Target, bacteriocin UviA from Eubacteriales (the chain shown may be one domain of it): MIVDLIVLSQAGSSEATLELIHKFDPLLKKYAYKLYYEDAYNDLVADFIELLKNIRTDTISSCEGSLVSYIAKAVRNSYIKRSIAHSRQRNFIPYSAFDESELYRLEAESATVDETTTLDLCEIGSVLTEAELSVIKMLYFSGYTVNEVALSHGISRQAVNQMKKRALLKLRKWLGQA
Starting binder, a 76-residue minibinder: SSEEIEKLVKELVEAVKRGDEEEVEELLKKLVKAFKKYMSEEEAYALRREIYKELLPLSKKYIRVYIRFILEYEEQ

Predicted complex (target, then binder):
């Protein structure tokens, strides 16, 4: 369904583009709120529309979950870029004042700061499999539903629930170890 | 109901800062109860983004509190 809307949007359908914006609106608003400047939402929507134009639907799996995950990551990357640009504008530091390696390092440092749970998640990442950690992050740190996680990972809702149960048991044991 | 949850989250953060583990445990149970009383599953998913504003920028100590919240929520 989402892949069909992307194909229609790439073919020029304004209705398909608007439907996609509506489907991803909670995510766009989340990041617009974090950017905290007047036109942030409109900027992220513009980036989202540009993203839709460039998605390669012929290389994406039939599972909508992988597509949703890809789009969510791309929106987060847009947020990171906008956050860096807004910080430079507020500090009045011209972009040409940085060389390429310093800009890369600054972008990496900003992404780490903006995703404050990354260091905190390292500890639970040591007790969960990569797949289990991804499920926990999507469900409880990014606000996705079980259905959205299932679509993202290309598995059934039942399989997501089984992975969730295993991860929660490991986390309970981890908390008991103090 | 959103006001009650926000108040409980702020009280929880203050109890964690004081190291009052009895109050933390009590507040976690109250917070889970408030979530289940006032929030549908869809509303609860949306509200998790708002809770992140109060808990997630904080130390490892607060990640353990949030994991305790998750476990309590799924237990009830």
């Amino acid at each position: 369904m989402i892949v069909d809307l992307i194909v229609l949007s790439q073919a020029g359908s304004s209705e398909a583009t608007l439907e996609l914006i509506h489907k991803f609106d909670p995510l766009l608003k989340k990041y617009a709120y974090k950017l905290y400047y007047e036109d942030a939402y409109n900027d992220l929507v513009a980036d989202f529309i540009e993203l839709l134009k460039n998605i390669r639907t012929d290389t994406i799996s039939s599972c909508e979950g992988s597509l949703v995950s890809y789009i969510a990551k791309a929106v987060r990357n847009s947020y990171i870029k906008r956050s860096i640009a807004h910080s430079r504008q507020r500090n009045f530091i011209p972009y040409s004042a940085f060389d390429e390696s310093e800009l890369y390092r600054l972008e990496a440092e900003s992404a780490t700061v903006d995703e404050t749970t990354t260091l905190d998640l390292c500890e639970i990442g040591s007790v969960l499999t990569e797949a289990e950690l991804s499920v926990i992050k999507m469900l409880y740190f990014s606000g996705y539903t079980v259905n959205e996680v299932a679509l993202s990972h290309g598995i059934s809702r039942q399989a997501v629930n089984q992975m969730k149960k295993r991860a929660l048991l490991k986390l309970r044991k981890w908390l008991g170890q103090a | 109901s959103s006001e009650e949850i926000e108040k409980l989250v702020k009280e929880l953060v203050e109890a964690v800062k004081r190291g009052d583990e009895e109050e933390v445990e009590e507040l976690l149970k109250k917070l889970v109860k408030a979530f289940k009383k006032y929030m549908s599953e869809e509303e609860a998913y949306a509200l998790r983004r708002e809770i992140y504003k109060e808990l997630l920028p904080l130390s490892k100590k607060y990640i353990r509190v949030y994991i305790r919240f998750i476990l309590e929520y799924e237990e009830q």

Everything below about structure or binding is computed; none of it has been measured in an assay.

The starting design meets the target mainly through its helix 4, with Tyr52 helping from helix 3. The target offers a greasy, aromatic patch: Tyr140 and Phe141 on one side, Leu168, Leu171, Trp174 and Leu175 on the other. The binder's Ile63, Tyr66, Ile67 and Ile70 lie on that patch, and Tyr66 also hydrogen-bonds to the backbone of the target's Tyr140. Charged target residues sit at the rim, where the binder's Glu74 pairs with Lys164 and its Glu75 with Arg172. Each candidate below is compared with the incumbent, the best design so far.

The first candidate is L56K/I63F. In the incumbent, Leu56 on helix 3 only grazes the target's Thr116 and Asp120, while Ile63 on helix 4 rests on Phe141. Should L56K/I63F be adopted, the target will, by prediction, be held more weakly, so the starting design stays the incumbent. Lys56 does form a salt bridge with the target's Asp114, and Phe63 spreads over Asp120, Ile124, Phe141 and Trp174, but the binder shifts. Perhaps the larger ring doesn't fit in isoleucine's place; the pair can't separate the two effects.

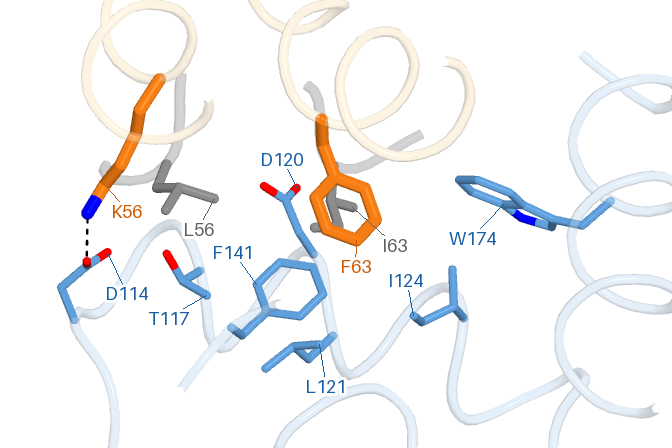
Close-up of I63F and L56K, with the old side chains gray, the new ones orange and the target's residues blue, including Asp114, Asp120, Phe141 and Trp174. Only one of the repeated predictions is pictured each time, with dashes for its possible hydrogen bonds; the discussion ignores those that don't recur across predictions.

Next is P57H/L58H/I70M. Pro57 and Leu58, on helix 3, have no steady contact with the target; Ile70, on helix 4, sits against Tyr140. According to the structural model, P57H/L58H/I70M decreases binding to the target, and the incumbent stands. The two histidines still touch nothing steadily, while Met70 reaches Ile136, Tyr140 and Phe141. More contact comes with a worse prediction here, and the contacts don't say why.

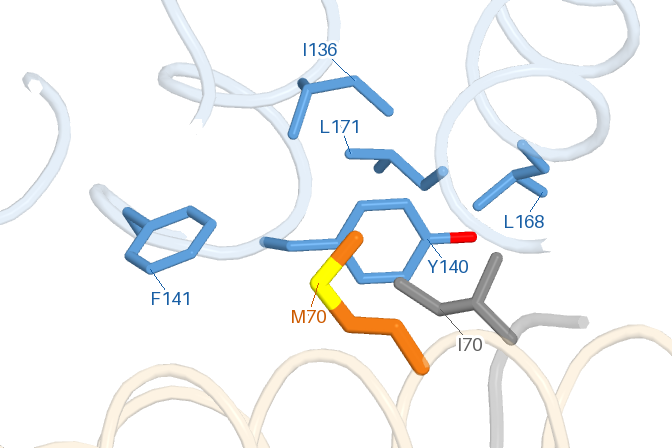
Close-up of I70M with the target's Ile136, Tyr140, Phe141, Leu168 and Leu171.

The same helix 4 position takes a different side chain in S59T/I70Y. Ser59, on helix 3, just brushes the target's Asp120, and Ile70 still covers Tyr140. With S59T/I70Y, the binder is expected to bind far less tightly, so the starting design is kept. The model doesn't settle on a trustworthy pose, so there are no new contacts to interpret. One possible reason is that tyrosine is too bulky for a spot that isoleucine fills.

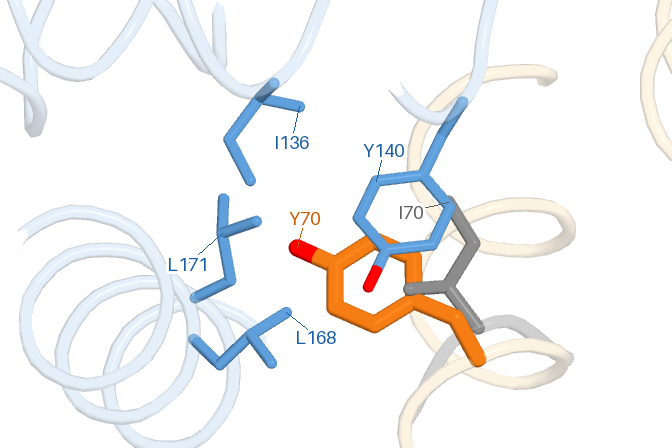
Close-up of I70Y, laid onto the earlier design's pose, with the target's Ile136, Tyr140, Leu168 and Leu171.

M39L/P57K works away from the contact surface: neither Met39 on helix 2 nor Pro57 on helix 3 steadily touches the target. Predicted affinity for the M39L/P57K variant goes down, and the incumbent is unchanged. Leu39 and Lys57 make no steady contact either, though the binder shifts and its Leu56 now leans on the target's Thr116. Any cost must be indirect, and the contacts don't reveal it.

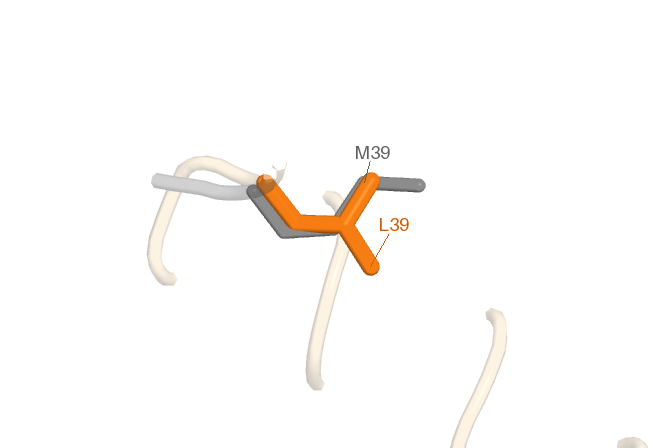
Close-up of M39L, with the old binder laid onto the new pose; no target residue is close enough to be drawn.

I63E/Y66W changes two helix 4 residues at the heart of the interface. Ile63 covers the target's Phe141; Tyr66 touches Tyr140 and Phe141 and hydrogen-bonds to the Tyr140 backbone. Once I63E/Y66W is introduced, the binder becomes a weaker binder by prediction, and the starting design remains the incumbent. Glu63 hydrogen-bonds to the backbone of the target's Glu123 and Ile124, but it also sits near the like-charged Glu123 side chain. Trp66 keeps only Phe141. Repulsion at 63 and the lost hydrogen bond at 66 are both plausible causes.

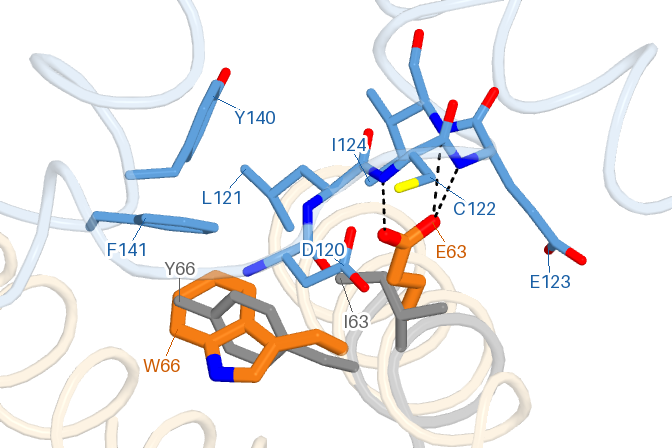
Close-up of I63E and Y66W, with the old binder laid onto the new pose and the target's Glu123, Ile124, Tyr140 and Phe141 among the residues drawn.

V24I/K53R/Y66F pairs two quiet positions with a central one. Val24 on helix 2 and Lys53 on helix 3 have no steady target contact, while Tyr66 has the contacts just described. Should V24I/K53R/Y66F be adopted, the target is predicted to be held more tightly, so this design becomes the incumbent. Phe66 still covers Tyr140 and Phe141 but loses the hydrogen bond. Arg53 lightly touches the target's Phe98 and Glu102, and Ile24 touches nothing. The binder shifts, letting its Arg48 hydrogen-bond to the Gly143 backbone and its Arg49 pair with Glu148. Those new polar contacts may outweigh the lost one, but no single substitution can be credited.

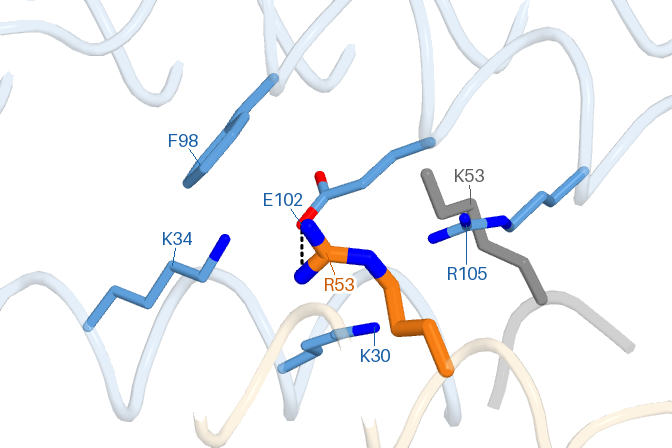
Close-up of K53R, with the old binder laid onto the new pose and the target's Lys30, Lys34, Phe98, Glu102 and Arg105.

R49E/R53K/I70M starts from that new incumbent. Arg49, on helix 3, touches the target's Tyr144 and pairs with Glu148; Arg53 grazes Phe98 and Glu102; Ile70 rests on Tyr140. According to the structural model, R49E/R53K/I70M greatly decreases binding to the target, and the incumbent stays. Glu49 pairs with the target's Lys30 instead, Lys53 lies near the like-charged Arg76, and Met70 reaches Ile136, Tyr140 and Leu168. Giving up the Arg49 pairing with Glu148 is a likely part of the cost, though three changes are mixed together.

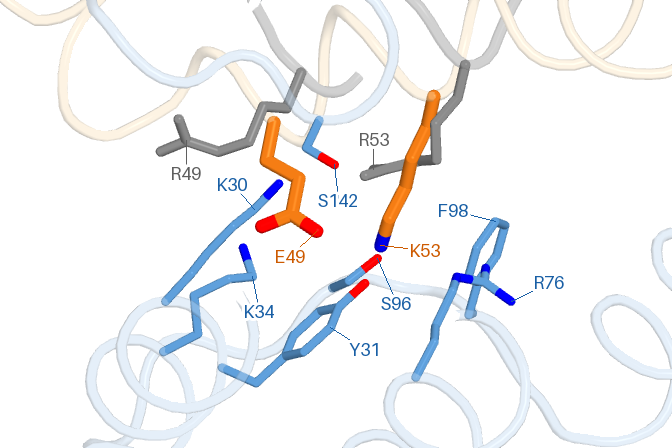
Close-up of R49E and R53K with the target's Lys30, Arg76, Phe98 and Ser142 among the residues drawn.

I63F/R68M returns to helix 4. Ile63 now touches the target's Thr117, Asp120, Leu121 and Phe141, and Arg68 grazes Leu175. With I63F/R68M, the binder is expected to bind far less tightly, so nothing is carried forward. Phe63 trades Thr117 for Ile124 and Trp174, Met68 sits more firmly on Leu175, and the pose is a different one. The bulk of phenylalanine may be what forces the binder to move.

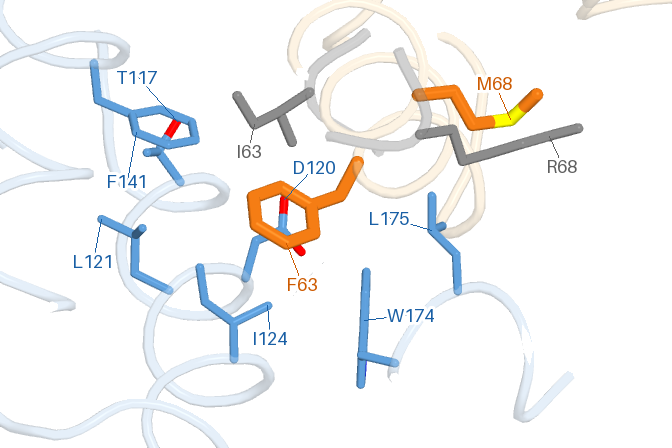
Close-up of I63F and R68M with the target's Asp120, Ile124, Phe141, Trp174 and Leu175 among the residues drawn.

L56K/I63F is now tried on the newer incumbent, where Leu56 has no steady contact and Ile63 has the four contacts just listed. Predicted affinity for the L56K/I63F variant goes down by a large margin, and the incumbent holds. Lys56 touches Thr116 and hydrogen-bonds to Thr117, while Phe63 again reaches Asp120, Ile124, Phe141 and Trp174. The binder settles in a different pose, so local gains may come at the expense of the wider fit.

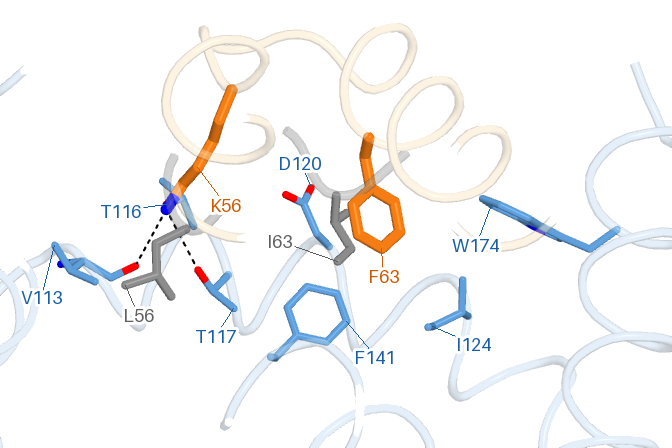
Close-up of I63F and L56K with the target's Thr116, Thr117, Asp120, Phe141 and Trp174 among the residues drawn.

L27K/L56K/F66Y changes two leucines, Leu27 on helix 2 and Leu56 on helix 3, that have no steady target contact, plus Phe66, which covers Tyr140 and Phe141. Once L27K/L56K/F66Y is introduced, the binder becomes a much weaker binder by prediction, and the incumbent remains. Tyr66 regains its hydrogen bond to the Tyr140 backbone, and the binder's Arg64 pairs with Glu123, but Arg48 loses Gly143 and Arg49 loses Tyr144. The new lysines touch nothing steadily; swapping greasy side chains for charged ones may disturb the binder itself.

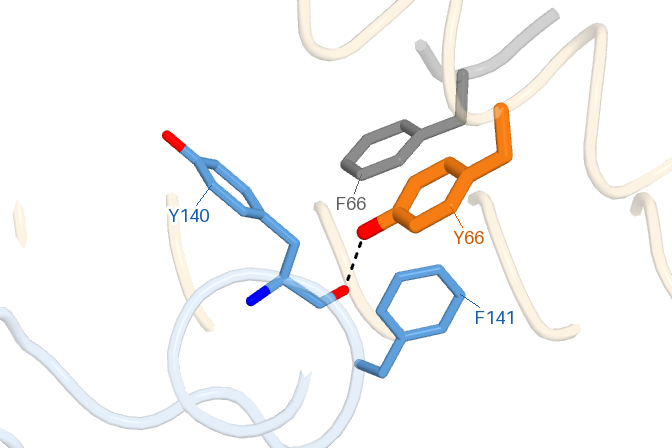
Close-up of F66Y with the target's Tyr140 and Phe141.

L56K/F66Y is the same combination without the change at 27, so the old contacts are the same. Should L56K/F66Y be adopted, the target is predicted to be held more weakly, though the drop is less severe than with L27K included. The incumbent stays. Lys56 touches Thr116, and Tyr66 hydrogen-bonds to the Tyr140 backbone but now covers only Phe141, in a different pose. Charge at 56 is a reasonable suspect, not a proven one.

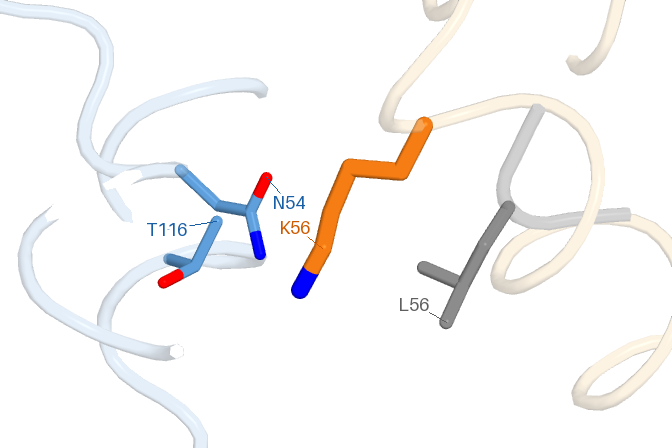
Close-up of L56K, with the old binder laid onto the new pose and the target's Asn54 and Thr116.

E41H/L56K brings in a loop residue. Neither Glu41 nor Leu56 has steady contact with the target. According to the structural model, E41H/L56K greatly decreases binding to the target, leaving the incumbent in place. His41 hydrogen-bonds to the backbone of Gly143 and Tyr144 and touches Thr145, while Lys56 grazes Thr116. The pose differs again, and the contacts listed don't explain so large a loss.

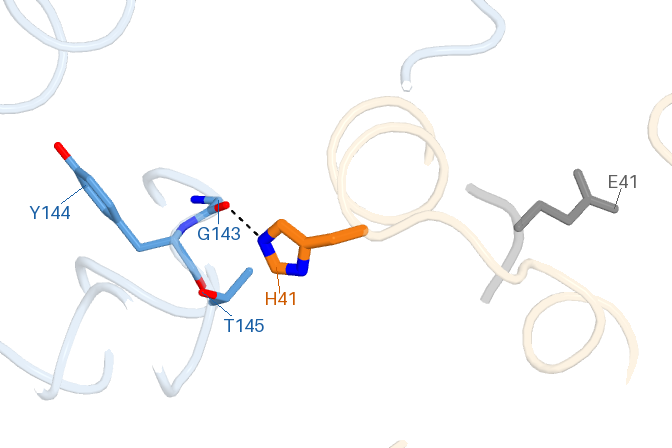
Close-up of E41H, with the old binder laid onto the new pose and the target's Gly143, Tyr144 and Thr145.

E41H/I63F keeps the histidine and changes Ile63, which touches Thr117, Asp120, Leu121 and Phe141. With E41H/I63F, the binder is expected to bind less tightly, and the incumbent is retained. His41 only skims Gly143 and Tyr144; Phe63 takes up its usual Asp120, Ile124, Phe141 and Trp174. Arg64 gains a salt bridge with Glu123, but Arg48 comes off Gly143 and Ile67 off Ile124. The bulkier ring may be pushing those neighbors away.

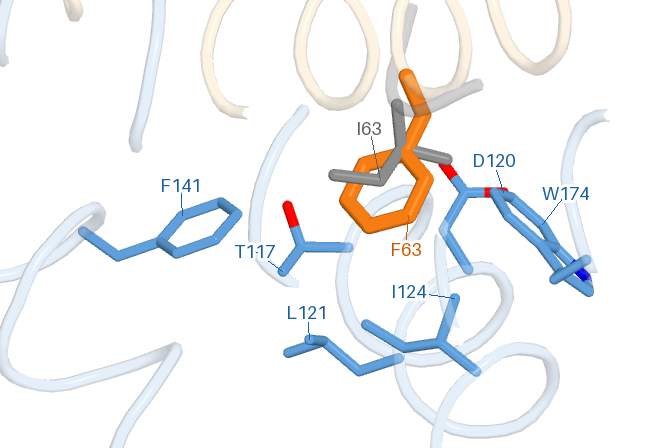
Close-up of I63F with the target's Thr117, Asp120, Leu121, Ile124, Phe141 and Trp174.

R53K/Y73K puts lysine at two sites. Arg53 grazes the target's Phe98 and Glu102, and Tyr73, on helix 4, grazes Tyr140. Predicted affinity for the R53K/Y73K variant goes down sharply, so the incumbent stays. No reliable pose emerges, so the new contacts are unknown. Losing an aromatic ring beside Tyr140 may matter, but the pair leaves that open.

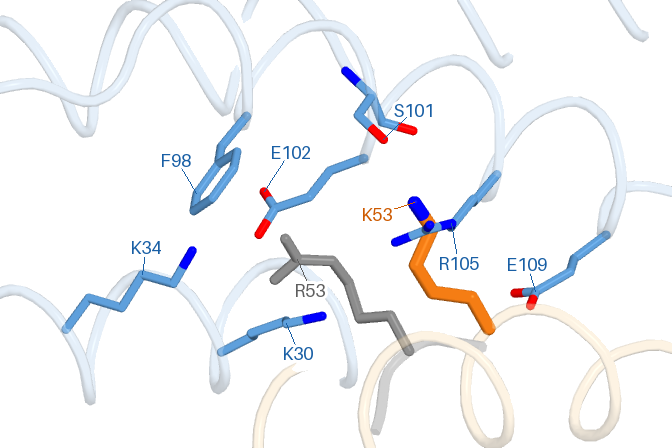
Close-up of R53K, laid onto the earlier design's pose, with the target's Lys30, Phe98, Glu102 and Arg105 among the residues drawn.

E41H/F66Y combines the loop histidine with tyrosine at 66. Glu41 has no steady contact, and Phe66 covers Tyr140 and Phe141. Once E41H/F66Y is introduced, the binder becomes a tighter binder by prediction, and this design is the new incumbent. Tyr66 keeps both aromatic contacts and regains the hydrogen bond to the Tyr140 backbone; Arg64 pairs with Glu123. His41 touches nothing steadily, and Tyr45 and Ile67 each lose a contact. The recovered polar contacts are the likeliest reason, though E41H isn't tested alone.

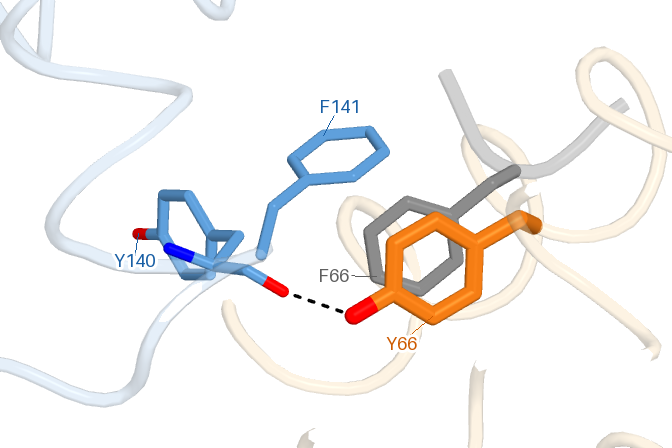
Close-up of F66Y with the target's Tyr140 and Phe141.

I63F/R68M is repeated on this incumbent, where Ile63 rests on Phe141 and Arg68 on Leu175. Should I63F/R68M be adopted, the target will, by prediction, be held far more weakly, so the incumbent is unchanged. Phe63 spreads across Asp120, Leu121, Ile124, Phe141 and Trp174, and Met68 stays on Leu175. Meanwhile Arg48 loses Gly143, Thr145 and its salt bridge with Glu148, a loss of charge pairing that probably hurts.

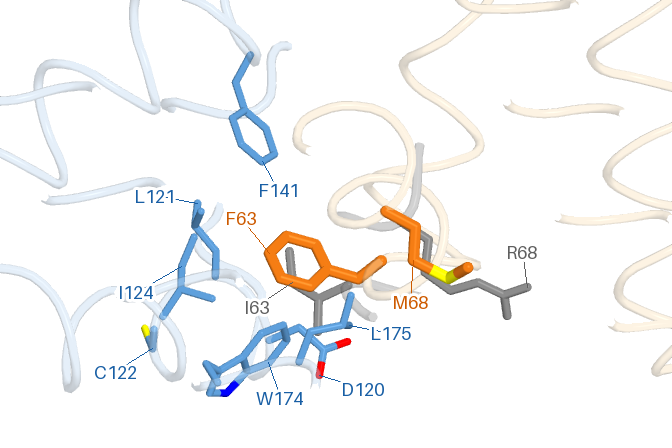
Close-up of I63F and R68M with the target's Asp120, Ile124, Phe141, Trp174 and Leu175 among the residues drawn.

L56K/I63F also gets another test, with Leu56 grazing Glu115 and Ile63 on Phe141. According to the structural model, L56K/I63F greatly decreases binding to the target, and the incumbent survives. Lys56 pairs with Asp114, touches Thr116 and hydrogen-bonds to Thr117; Phe63 covers Asp120, Ile124, Phe141 and Trp174. The pose changes once more, so these added contacts evidently don't make up for whatever is lost.

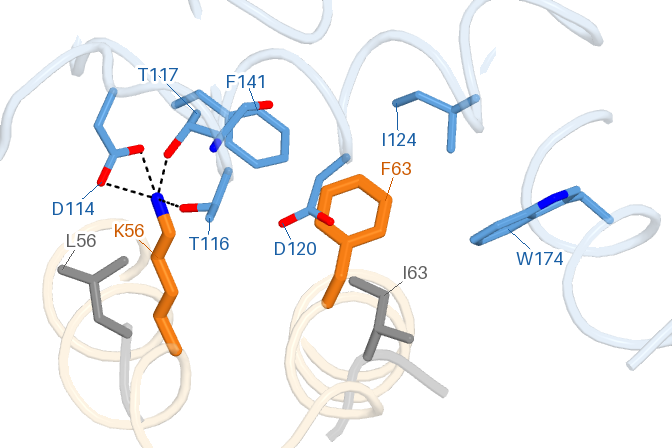
Close-up of I63F and L56K, with the old binder laid onto the new pose and the target's Asp114, Thr117, Asp120, Phe141 and Trp174 among the residues drawn.

That was the last candidate, so the E41H/F66Y design is the overall best, with a predicted affinity far better than the start's. It differs from the start by V24I, E41H and K53R, since position 66 is back to tyrosine: SSEEIEKLVKELVEAVKRGDEEEIEELLKKLVKAFKKYMSHEEAYALRREIYRELLPLSKKYIRVYIRFILEYEEQ

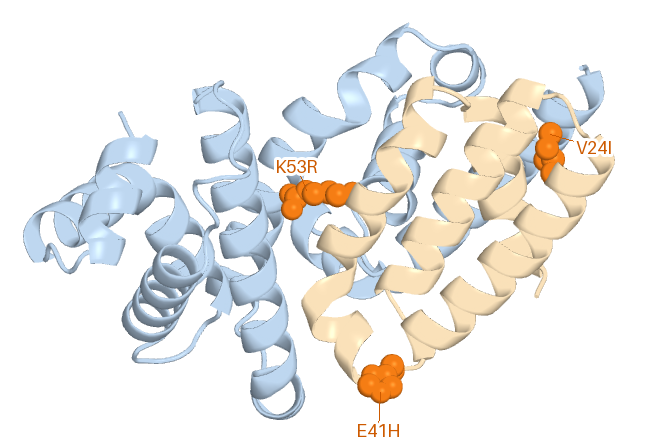
The whole final complex, with the target pale blue, the binder pale orange and the side chains that differ from the start shown as orange spheres.

So what does this target want from a binder? The predictions favor a greasy, aromatic stripe on helix 4 with charges placed around it. Ile63 and Ile70 suit the patch around Phe141 and Tyr140: every candidate with phenylalanine or glutamate at 63, or methionine or tyrosine at 70, fares worse, always alongside other changes. Position 66 wants an aromatic ring. Tyrosine and phenylalanine each appear in an improved design, and tyrosine adds a hydrogen bond to the Tyr140 backbone; tryptophan appears only in a weaker pair.

On helix 3, arginines at 48 and 49 suit the acidic Glu148, and Arg49 also pairs with Glu107. Arg53 pairs with Glu115 in the final model, and both candidates that turn it back to lysine do much worse, though never alone. On helix 4, Arg64 answers Glu123, while Glu74 and Glu75 answer Lys164 and Arg172; those two glutamates are never varied, so their value is inferred from contacts only.

What to avoid is mostly lysine at 56, which loses in every combination despite finding new partners, and extra bulk at 63. The broader lesson is that new contacts around one side chain don't guarantee a better prediction: check whether the rest of the interface, the helix 3 arginines especially, stays in place.